A methionine in a helix of the target, a MaoC-like domain-containing protein from Bacillaceae, lay at the center of the binding site, between the edge of a β-sheet and a neighboring helical surface. The binder was a 93-residue minibinder. All structures and effects described here were predicted by a structural model and remain unverified by measurement.

Target sequence: MCVRISRTLTITEEKIKQYAFLSGDFNQIHLDQKEAERYKFKEPIAHGMLTMGLTLEIASSFTEKGMRISTYEMQFIKPIFQNDLIYIVAKKKKQDYGSIYLEITGRKQNELVVRGELALERLSSIHFNNATKESGM

Starting binder sequence: MVEELVRRLFARYGYKVEELRKTPDGSIRLRVRDIEDDHEIVIRFDGGDSDDDARAVFSLALQLLVFLAAQQGRPEDAFADVRAALREYLAEQ

Modelled complex:
């Protein structure tokens, strides 16, 4: 079986401002139109770490089914601008007993901007208290 | 120090930080373990553009912690704890 999950992500000004407050990274190239223009960018650029964190949300499709993250690795390849629309795809690389291994790519149009790997494993004993419904895990 | 703050944050949510370091190639590696069921999580961030190692470490830890707290039904608690830790970190500078 081929497992493929996709999501669309927009890095809004609101998310960038929220991340700046949370991280303490107020570099103006992320926050100010004129500063971005001085560096020849059309828009402020998103923090690389914000993109990495928002991409982690694709794991929710698996954790809602009772799996847990065991590894997560991401590479920031190209800058992402404010209001860019990023198409995130997680595709199964490998599956063994209790674990699934996914390759993640993020593209702006057809340009690769982030790449990563996500491994998840089945919850073992925790589901003994999950109402009698065996969540299909 | 930022490492101590990160360790305290994770402990509040039931995780022990076992490794938190910057590798020679500039990536950040974070390894945590759920102390209740011995589950290990390894995160690696490669390609950060921040020169401030402490801030990069804190940012990686924050994002993972908020995600884990949301799975526990406590995302608002995690946001509050992170803000408090950031204030403590900045006050120590």
């Amino acid at each position: 079986m081929c497992v493929r999950i996709s999501r669309t992500l927009t890095i809004t000004e609101e998310k960038i401002k929220q991340y700046a407050f949370l991280s303490g990274d107020f570099n103006q190239i992320h926050l100010d139109q004129k500063e971005a223009e001085r560096y020849k960018f059309k828009e402020p650029i998103a923090h690389g770490m914000l993109t990495m964190g928002l991409t982690l949300e694709i794991a929710s499709s698996f954790t809602e089914k009772g799996m847990r993250i065991s590894t997560y690795e991401m590479q920031f390849i190209k800058p992402i601008f404010q209001n860019d629309l990023i198409y995130i795809v997680a595709k199964k690389k490998k599956q063994d007993y209790g674990s699934i291994y996914l390759e993640i790519t993020g593209r702006k149009q057809n340009e690769l901007v982030v790449r990563g790997e996500l491994a998840l494993e089945r919850l073992s004993s925790i589901h003994f208290n999950n109402a009698t419904k065996e969540s299909g895990m | 120090m930022v490492e101590e703050l990160v360790r305290r944050l994770f402990a509040r949510y039931g995780y022990k930080v076992e490794e938190l370091r910057k590798t020679p190639d500039g990536s950040i590696r974070l390894r945590v373990r759920d102390i209740e069921d011995d589950h290990e999580i390894v995160i690696r961030f490669d390609g950060g553009d921040s020169d401030d190692d402490a801030r990069a470490v804190f940012s990686l830890a924050l994002q993972l912690l908020v995600f884990l707290a949301a799975q526990q039904g406590r995302p608002e608690d995690a946001f509050a704890d992170v803000r408090a830790a950031l204030r403590e970190y900045l006050a120590e500078q």

In the starting complex, the binder's third strand paired through backbone hydrogen bonds with the target strand running from Ser70 to Met74. Its second helix lay across target Tyr19, Met49, Gly53 and Leu56, and its third helix met target Leu22 and Ser23. Each variant was made from, and compared with, the template, meaning the best design up to that point. All substitutions refer to the binder.

The F67M variant's predicted affinity for the target was far lower than that of the starting template. Phe67, in the binder's second helix, had rested against target Leu56, Ala59, Thr63 and Ile69. With methionine, the model could not place the binder reliably, so no new contacts could be assigned. A flexible chain may have filled this largely nonpolar patch less well than a rigid ring.

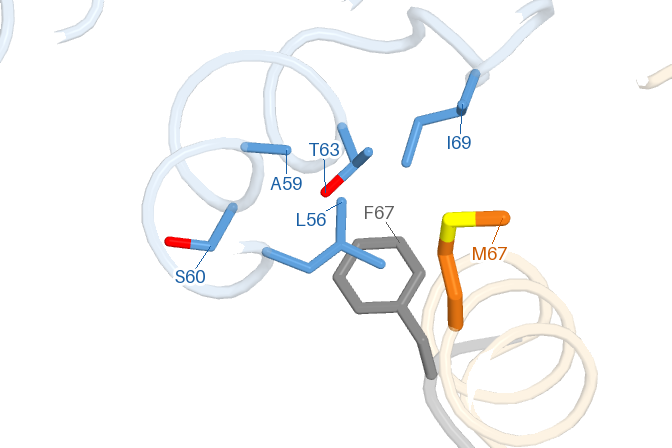
F67M near target Leu56, Ala59, Thr63 and Ile69, with the old side chain in gray, the new one in orange and target residues in blue. Throughout, dashed lines are the polar contacts of just the one model drawn; some don't hold up in repeat predictions, and the text doesn't count them.

The modeled complex suggested that D37K greatly loosened binding. Asp37, in a binder loop, had formed a salt bridge with target Arg68, and the variant had no dependable binding arrangement. The charge reversal presumably turned an attraction into a repulsion.

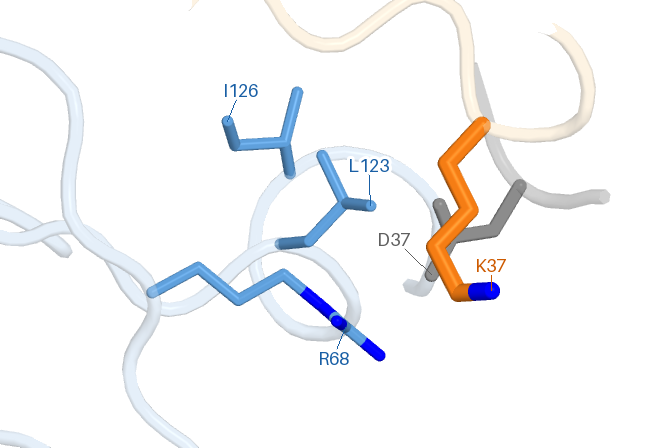
D37K near target Arg68, Leu123 and Ile126.

One would expect H39N/D46E to bind much more weakly than the template. His39, in the binder's third strand, had contacted target Arg68 and Ser70 and hydrogen-bonded to Glu121 and the Ile69 backbone. Binder Asp46, just past the strand's other end, had paired with the backbone of target Met74 and Phe76. The variant's position on the target was uncertain. Both ends of the pairing had been altered together, so neither substitution could be blamed alone.

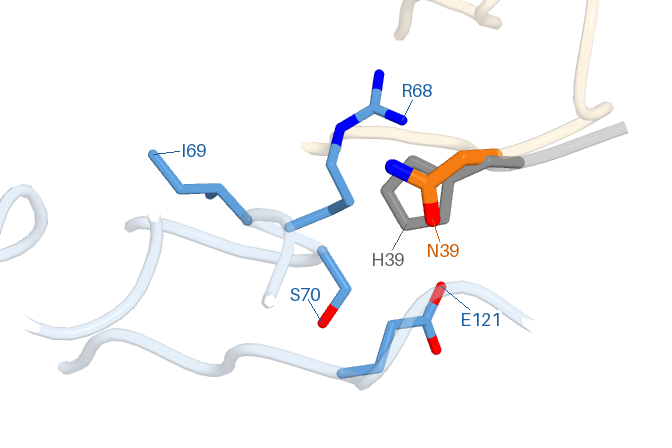
H39N near target Arg68, Ile69, Ser70 and Glu121.

Relative to the template, F45S made the predicted interaction stronger. Serine at this third-strand position still touched target Met49 and Met52, as phenylalanine had, and binder Asp46 gained a hydrogen bond to the backbone of target Phe76. The ring may have crowded the site, with the smaller residue letting the end of the strand settle closer. F45S was carried forward.

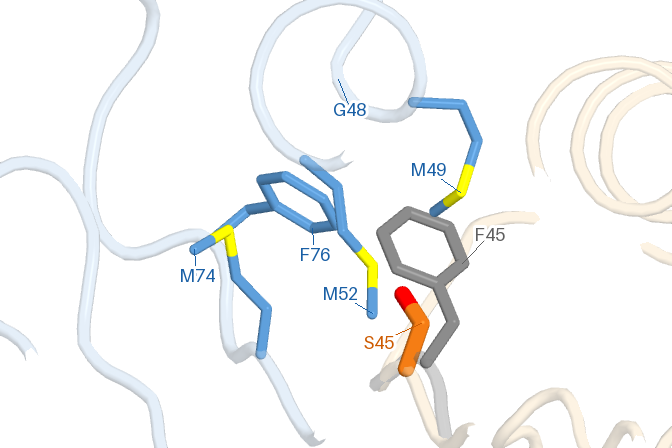
F45S near target Met49, Met52, Met74 and Phe76.

The I41A variant was predicted to bind less avidly than the F45S template. Ile41, in the binder's third strand, had lain against target Ile69, whereas alanine only grazed Ile69 and Ser70. Binder Arg55 also lost its contact with target Asp25, and binder Gln71 its hydrogen bond to target Thr63. In this background, the shorter side chain may have let the binder shift.

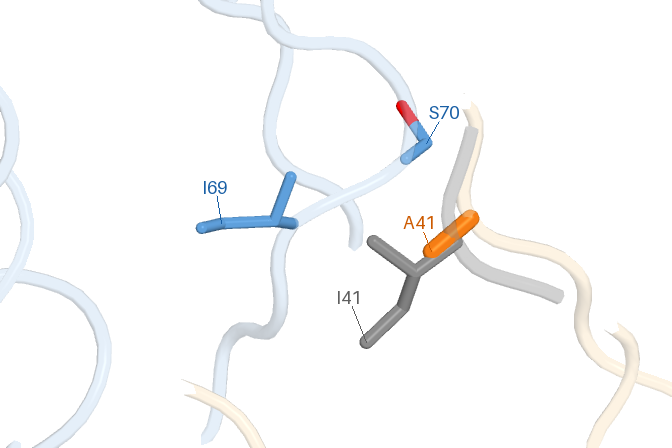
I41A near target Ile69 and Ser70.

The prediction for R55N was a neutral change. Arg55, in the binder's second helix, had touched Asp25 in a target loop, and asparagine touched the adjacent Phe26 instead. Binder Leu60 lost its contact with target Met49 at no evident cost. Arginine's length and charge appeared dispensable here, but the template was kept.

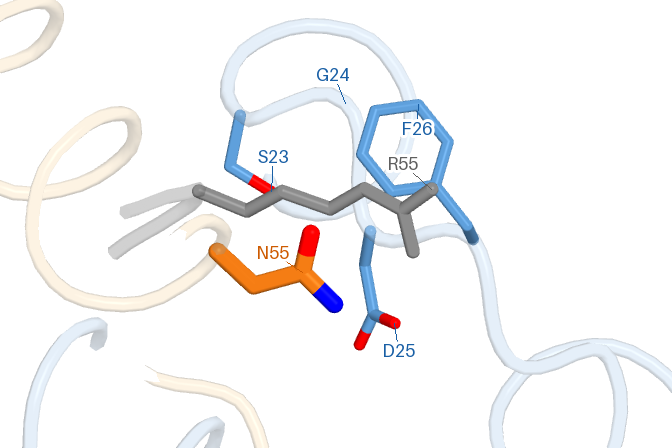
R55N near target Gly24, Asp25 and Phe26.

Seemingly, F67N lowered the computed affinity relative to the template. The binder's phenylalanine had reached target Leu56, Glu57, Thr63 and Ile69, of which asparagine retained only Leu56. The hydrogen bond from binder Gln71 to target Thr63 also disappeared. A short, polar amide was probably unable to span the patch between the target's helix and strand.

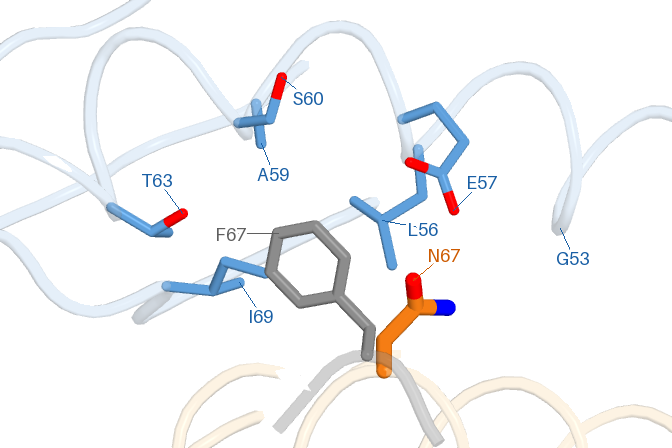
F67N near target Leu56, Glu57, Thr63 and Ile69.

The model suggested that D38G tightened binding greatly. Neither aspartate nor glycine at this position, early in the binder's third strand, made steady contact with the target. Some distance away, binder Gln63 gained a hydrogen bond to target Tyr19, but the contacts did not explain so large an effect. Glycine might have eased backbone strain between Asp37 and His39, both of which engaged the target. The template became F45S/D38G.

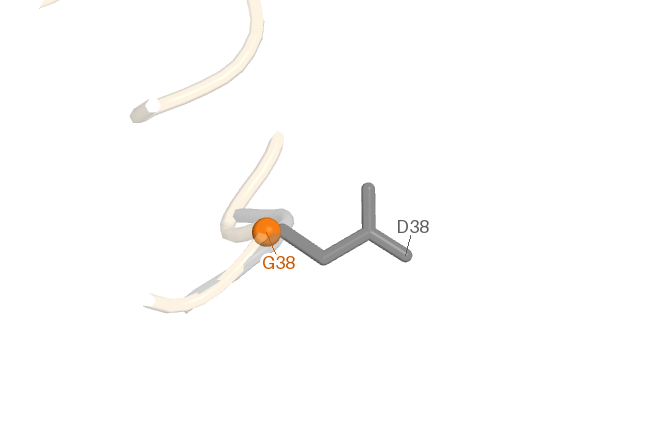
D38G, with no target residue close enough to be drawn.

L60V would be expected to bind more weakly than this template. Leu60, in the binder's second helix, had contacted both target Met49 and Met52, while valine reached only Met49. Binder Ser45 also lost contact with Met49. Valine is shorter and less favorable in helices, and either property could have loosened the packing around the methionines.

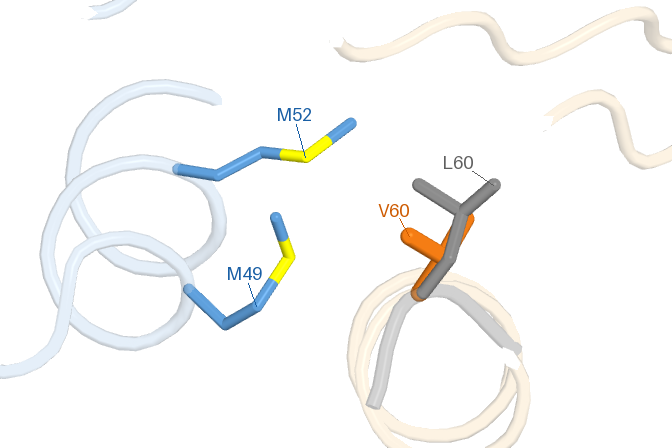
L60V near target Met49 and Met52.

Compared with the template, R55Q/L62I strengthened the modeled interaction. Both positions lay in the binder's second helix. Gln55 kept arginine's contact with target Asp25 and added a hydrogen bond to the backbone of target Ser23. Ile62 remained against target Leu22 and Ser23 but gave up leucine's contact with Tyr19. The new hydrogen bond was a plausible source of the gain, although neither substitution was tested alone. Both entered the template.

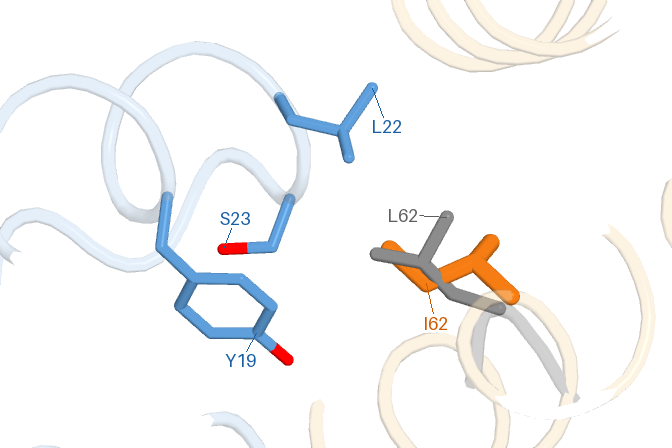
L62I near target Tyr19, Leu22 and Ser23.

The G47D/F67M variant was predicted to bind less avidly than the updated template. Gly47, in a binder loop, had lightly brushed target Met49 and Phe76, and aspartate made no lasting contact. Binder Met67 touched target Leu56 and Ile69, as phenylalanine had. However, binder Ser59, Gln71 and Arg83 lost their hydrogen bonds to target Tyr19, Thr63 and the Phe21 backbone, respectively, while binder Phe79 gained contact with Tyr19. This pattern suggested a shift of the binder's helices, which this pair alone could not assign to either substitution.

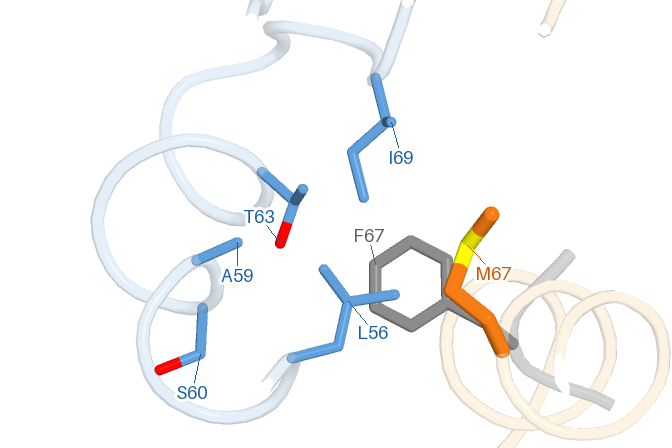
F67M near target Leu56, Thr63 and Ile69.

For G48M/F67S, the computed outcome was a large setback. Methionine in the binder loop lost the faint contact of Gly48 with target Phe76, and binder Ser67 retained target Leu56 but not Ile69. The hydrogen bonds of binder Gln71 and Arg83 were again lost, as was the contact between binder Ile43 and target Met52. New contacts from binder Gln55 to target Gly24 and from the binder's Ser59 backbone to target Tyr19 did not compensate. The result fitted a preference for the ring at position 67, though G48M may have contributed.

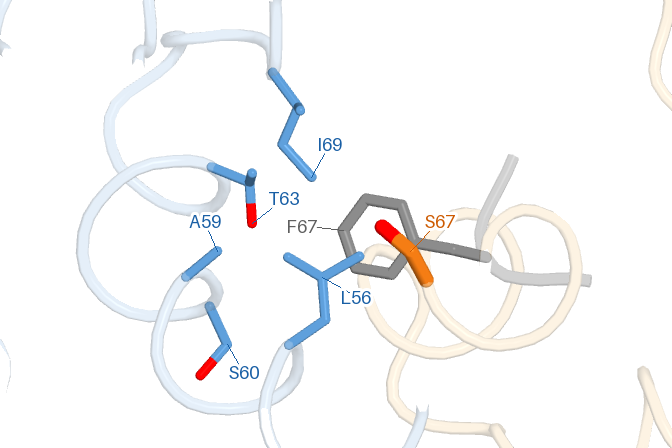
F67S near target Leu56, Thr63 and Ile69.

When I41A was made in the current template, its predicted affinity was seemingly unchanged. This time the binder's alanine kept the contact with target Ile69, and nothing was lost elsewhere. The substitutions acquired since the earlier test may have seated the strand well enough to make the larger side chain unnecessary. Ile41 was retained.

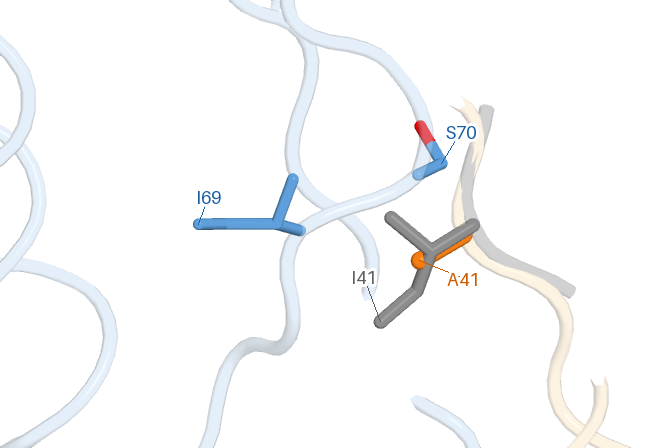
I41A near target Ile69 and Ser70.

The modeled complex indicated that Q63G loosened binding severely. Gln63, in the binder's second helix, had hydrogen-bonded to target Tyr19 while lying against Met49 and Gly53, whereas glycine made only marginal contact with Gly53. Binder Ile43, Arg44 and Gln71 also lost, respectively, contact with target Met52, a salt bridge to Glu73 and a hydrogen bond to Thr63. Removing the side chain probably left a central gap, and glycine may also have destabilized the helix.

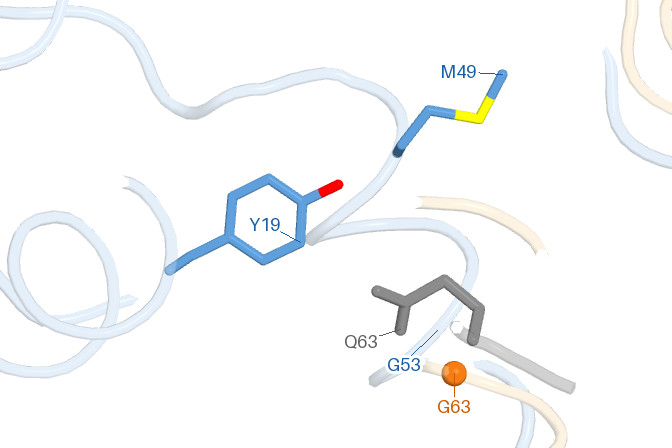
Q63G near target Tyr19, Met49 and Gly53.

One would expect D46N to bind about as tightly as the template. Like aspartate, the binder's asparagine hydrogen-bonded to the backbone of target Met74 and Phe76 and touched Gln75. It added packing against Phe76, and binder Phe67 gained contact with target Ala59. These interactions apparently required no negative charge. The template was unchanged.

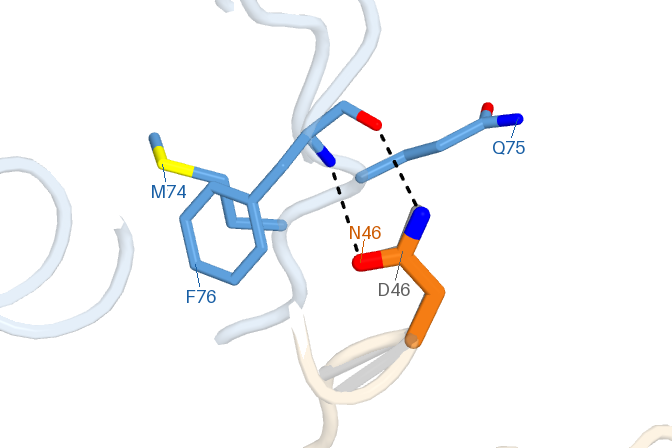
D46N near target Met74, Gln75 and Phe76.

Relative to the template, Q71E made the predicted interaction neither stronger nor weaker. Glutamate in the binder's second helix preserved the hydrogen bond and packing with target Thr63, consistent with both side chains being able to accept a hydrogen bond from a hydroxyl. Binder Tyr15 gained a hydrogen bond to target Arg68 and binder Phe67 reached target Ala59, while the salt bridge from binder Arg44 to target Glu73 was lost. Gln71 was kept.

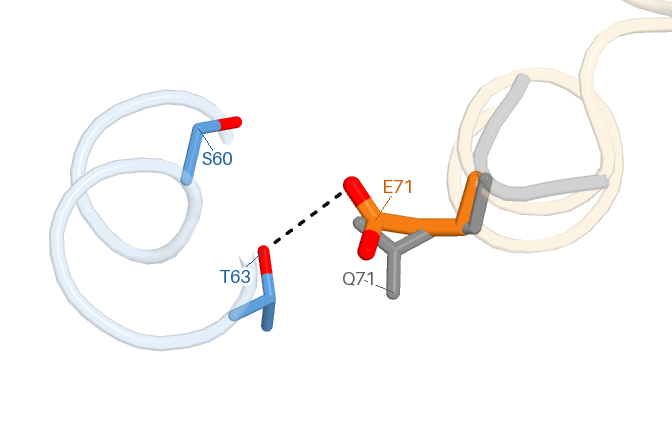
Q71E near target Ser60 and Thr63.

The I43V variant was expected to bind about as well as the template. Valine in the binder's third strand kept isoleucine's contact with target Tyr72 but no longer reached Met52. Both residues are β-branched and suit a strand, and the extra reach seemed to matter little. The substitution was not adopted.

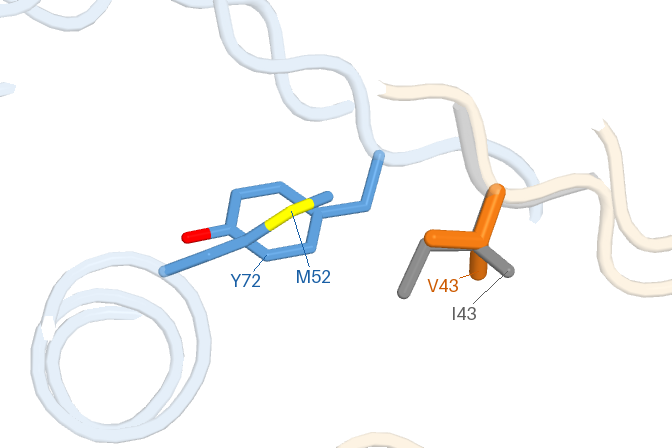
I43V near target Met52 and Tyr72.

The computed result for D46N/G47D was a neutral change, leaving the template in place. Binder Asn46 behaved as it had alone, Asp47 did not engage the target, and binder Ser45 gained contact with target Phe76. This tolerance of G47D pointed to F67M as the likelier cause of the earlier G47D/F67M loss.

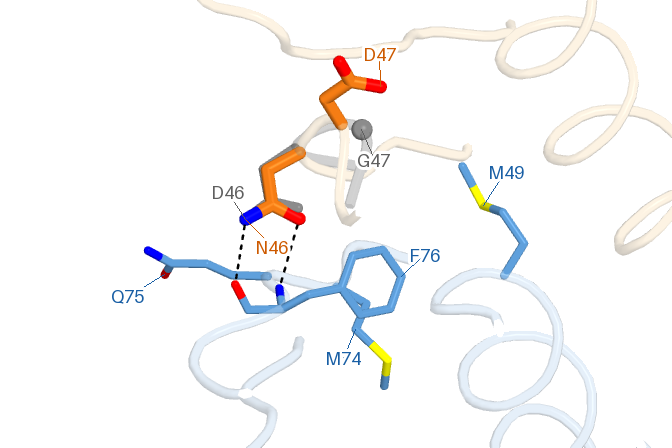
D46N/G47D near target Met49, Met74, Gln75 and Phe76.

Seemingly, G47D/S50F had much the same predicted affinity as the template. Neither new loop residue held a steady contact with the target, nor had the original Ser50. Binder Ser45 and Asp46 gained packing against target Phe76, while Ser45 lost target Met49 and binder Ser59 lost its hydrogen bond to target Tyr19. The added ring apparently found no surface to cover, and the pair was not kept.

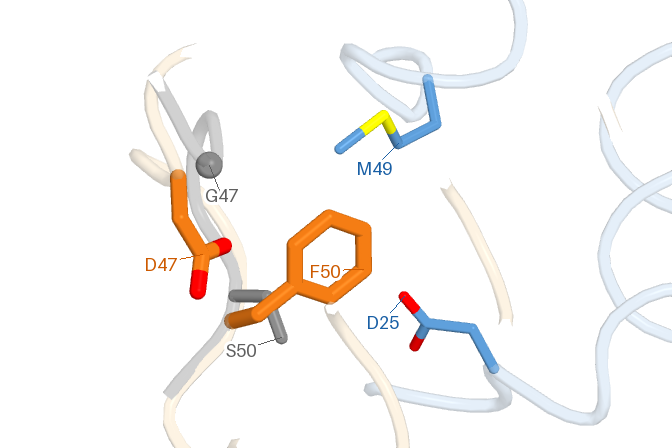
G47D/S50F near target Asp25 and Met49.

The best design overall was D38G/F45S/R55Q/L62I. It was predicted to bind far better than the starting design, with a confidently modeled interface.

Final binder sequence: MVEELVRRLFARYGYKVEELRKTPDGSIRLRVRDIEDGHEIVIRSDGGDSDDDAQAVFSLAIQLLVFLAAQQGRPEDAFADVRAALREYLAEQ

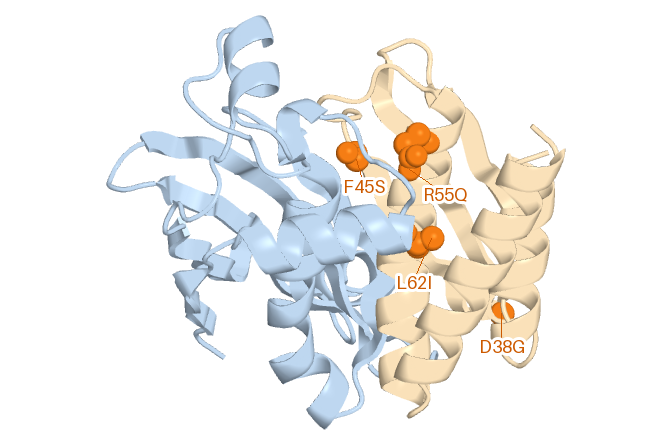
The final complex, with the target in pale blue, the binder in pale orange and the side chains that differ from the start as orange spheres.

Taken together, the predictions favored a binder that paired a strand, through positions 42 to 46, with the target backbone from Ser70 to Phe76, and laid a helix across target Met49. Along the strand, they favored an acidic residue at 37 facing target Arg68, glycine at 38, and serine over phenylalanine at 45. Histidine at 39, facing target Glu121, was retained, although its role was never isolated. Position 46 accepted aspartate or asparagine and position 43 isoleucine or valine, while alanine at 41 was tolerated only in the later template.

In the helix, the predictions favored phenylalanine at 67 against target Leu56 and Ile69, glutamine at 63 reaching target Tyr19, and leucine at 60 over the target methionines. Glutamine at 55 and isoleucine at 62 were favored as a pair near target Leu22 and Ser23, and either glutamine or glutamate at 71 served target Thr63. The changes to avoid, according to the model, were a positive charge at 37, a shorter side chain at 60, glycine at 63, and flexible or small polar replacements for the ring at 67. Added charge or bulk in the loop at 47 and 50 brought no predicted benefit.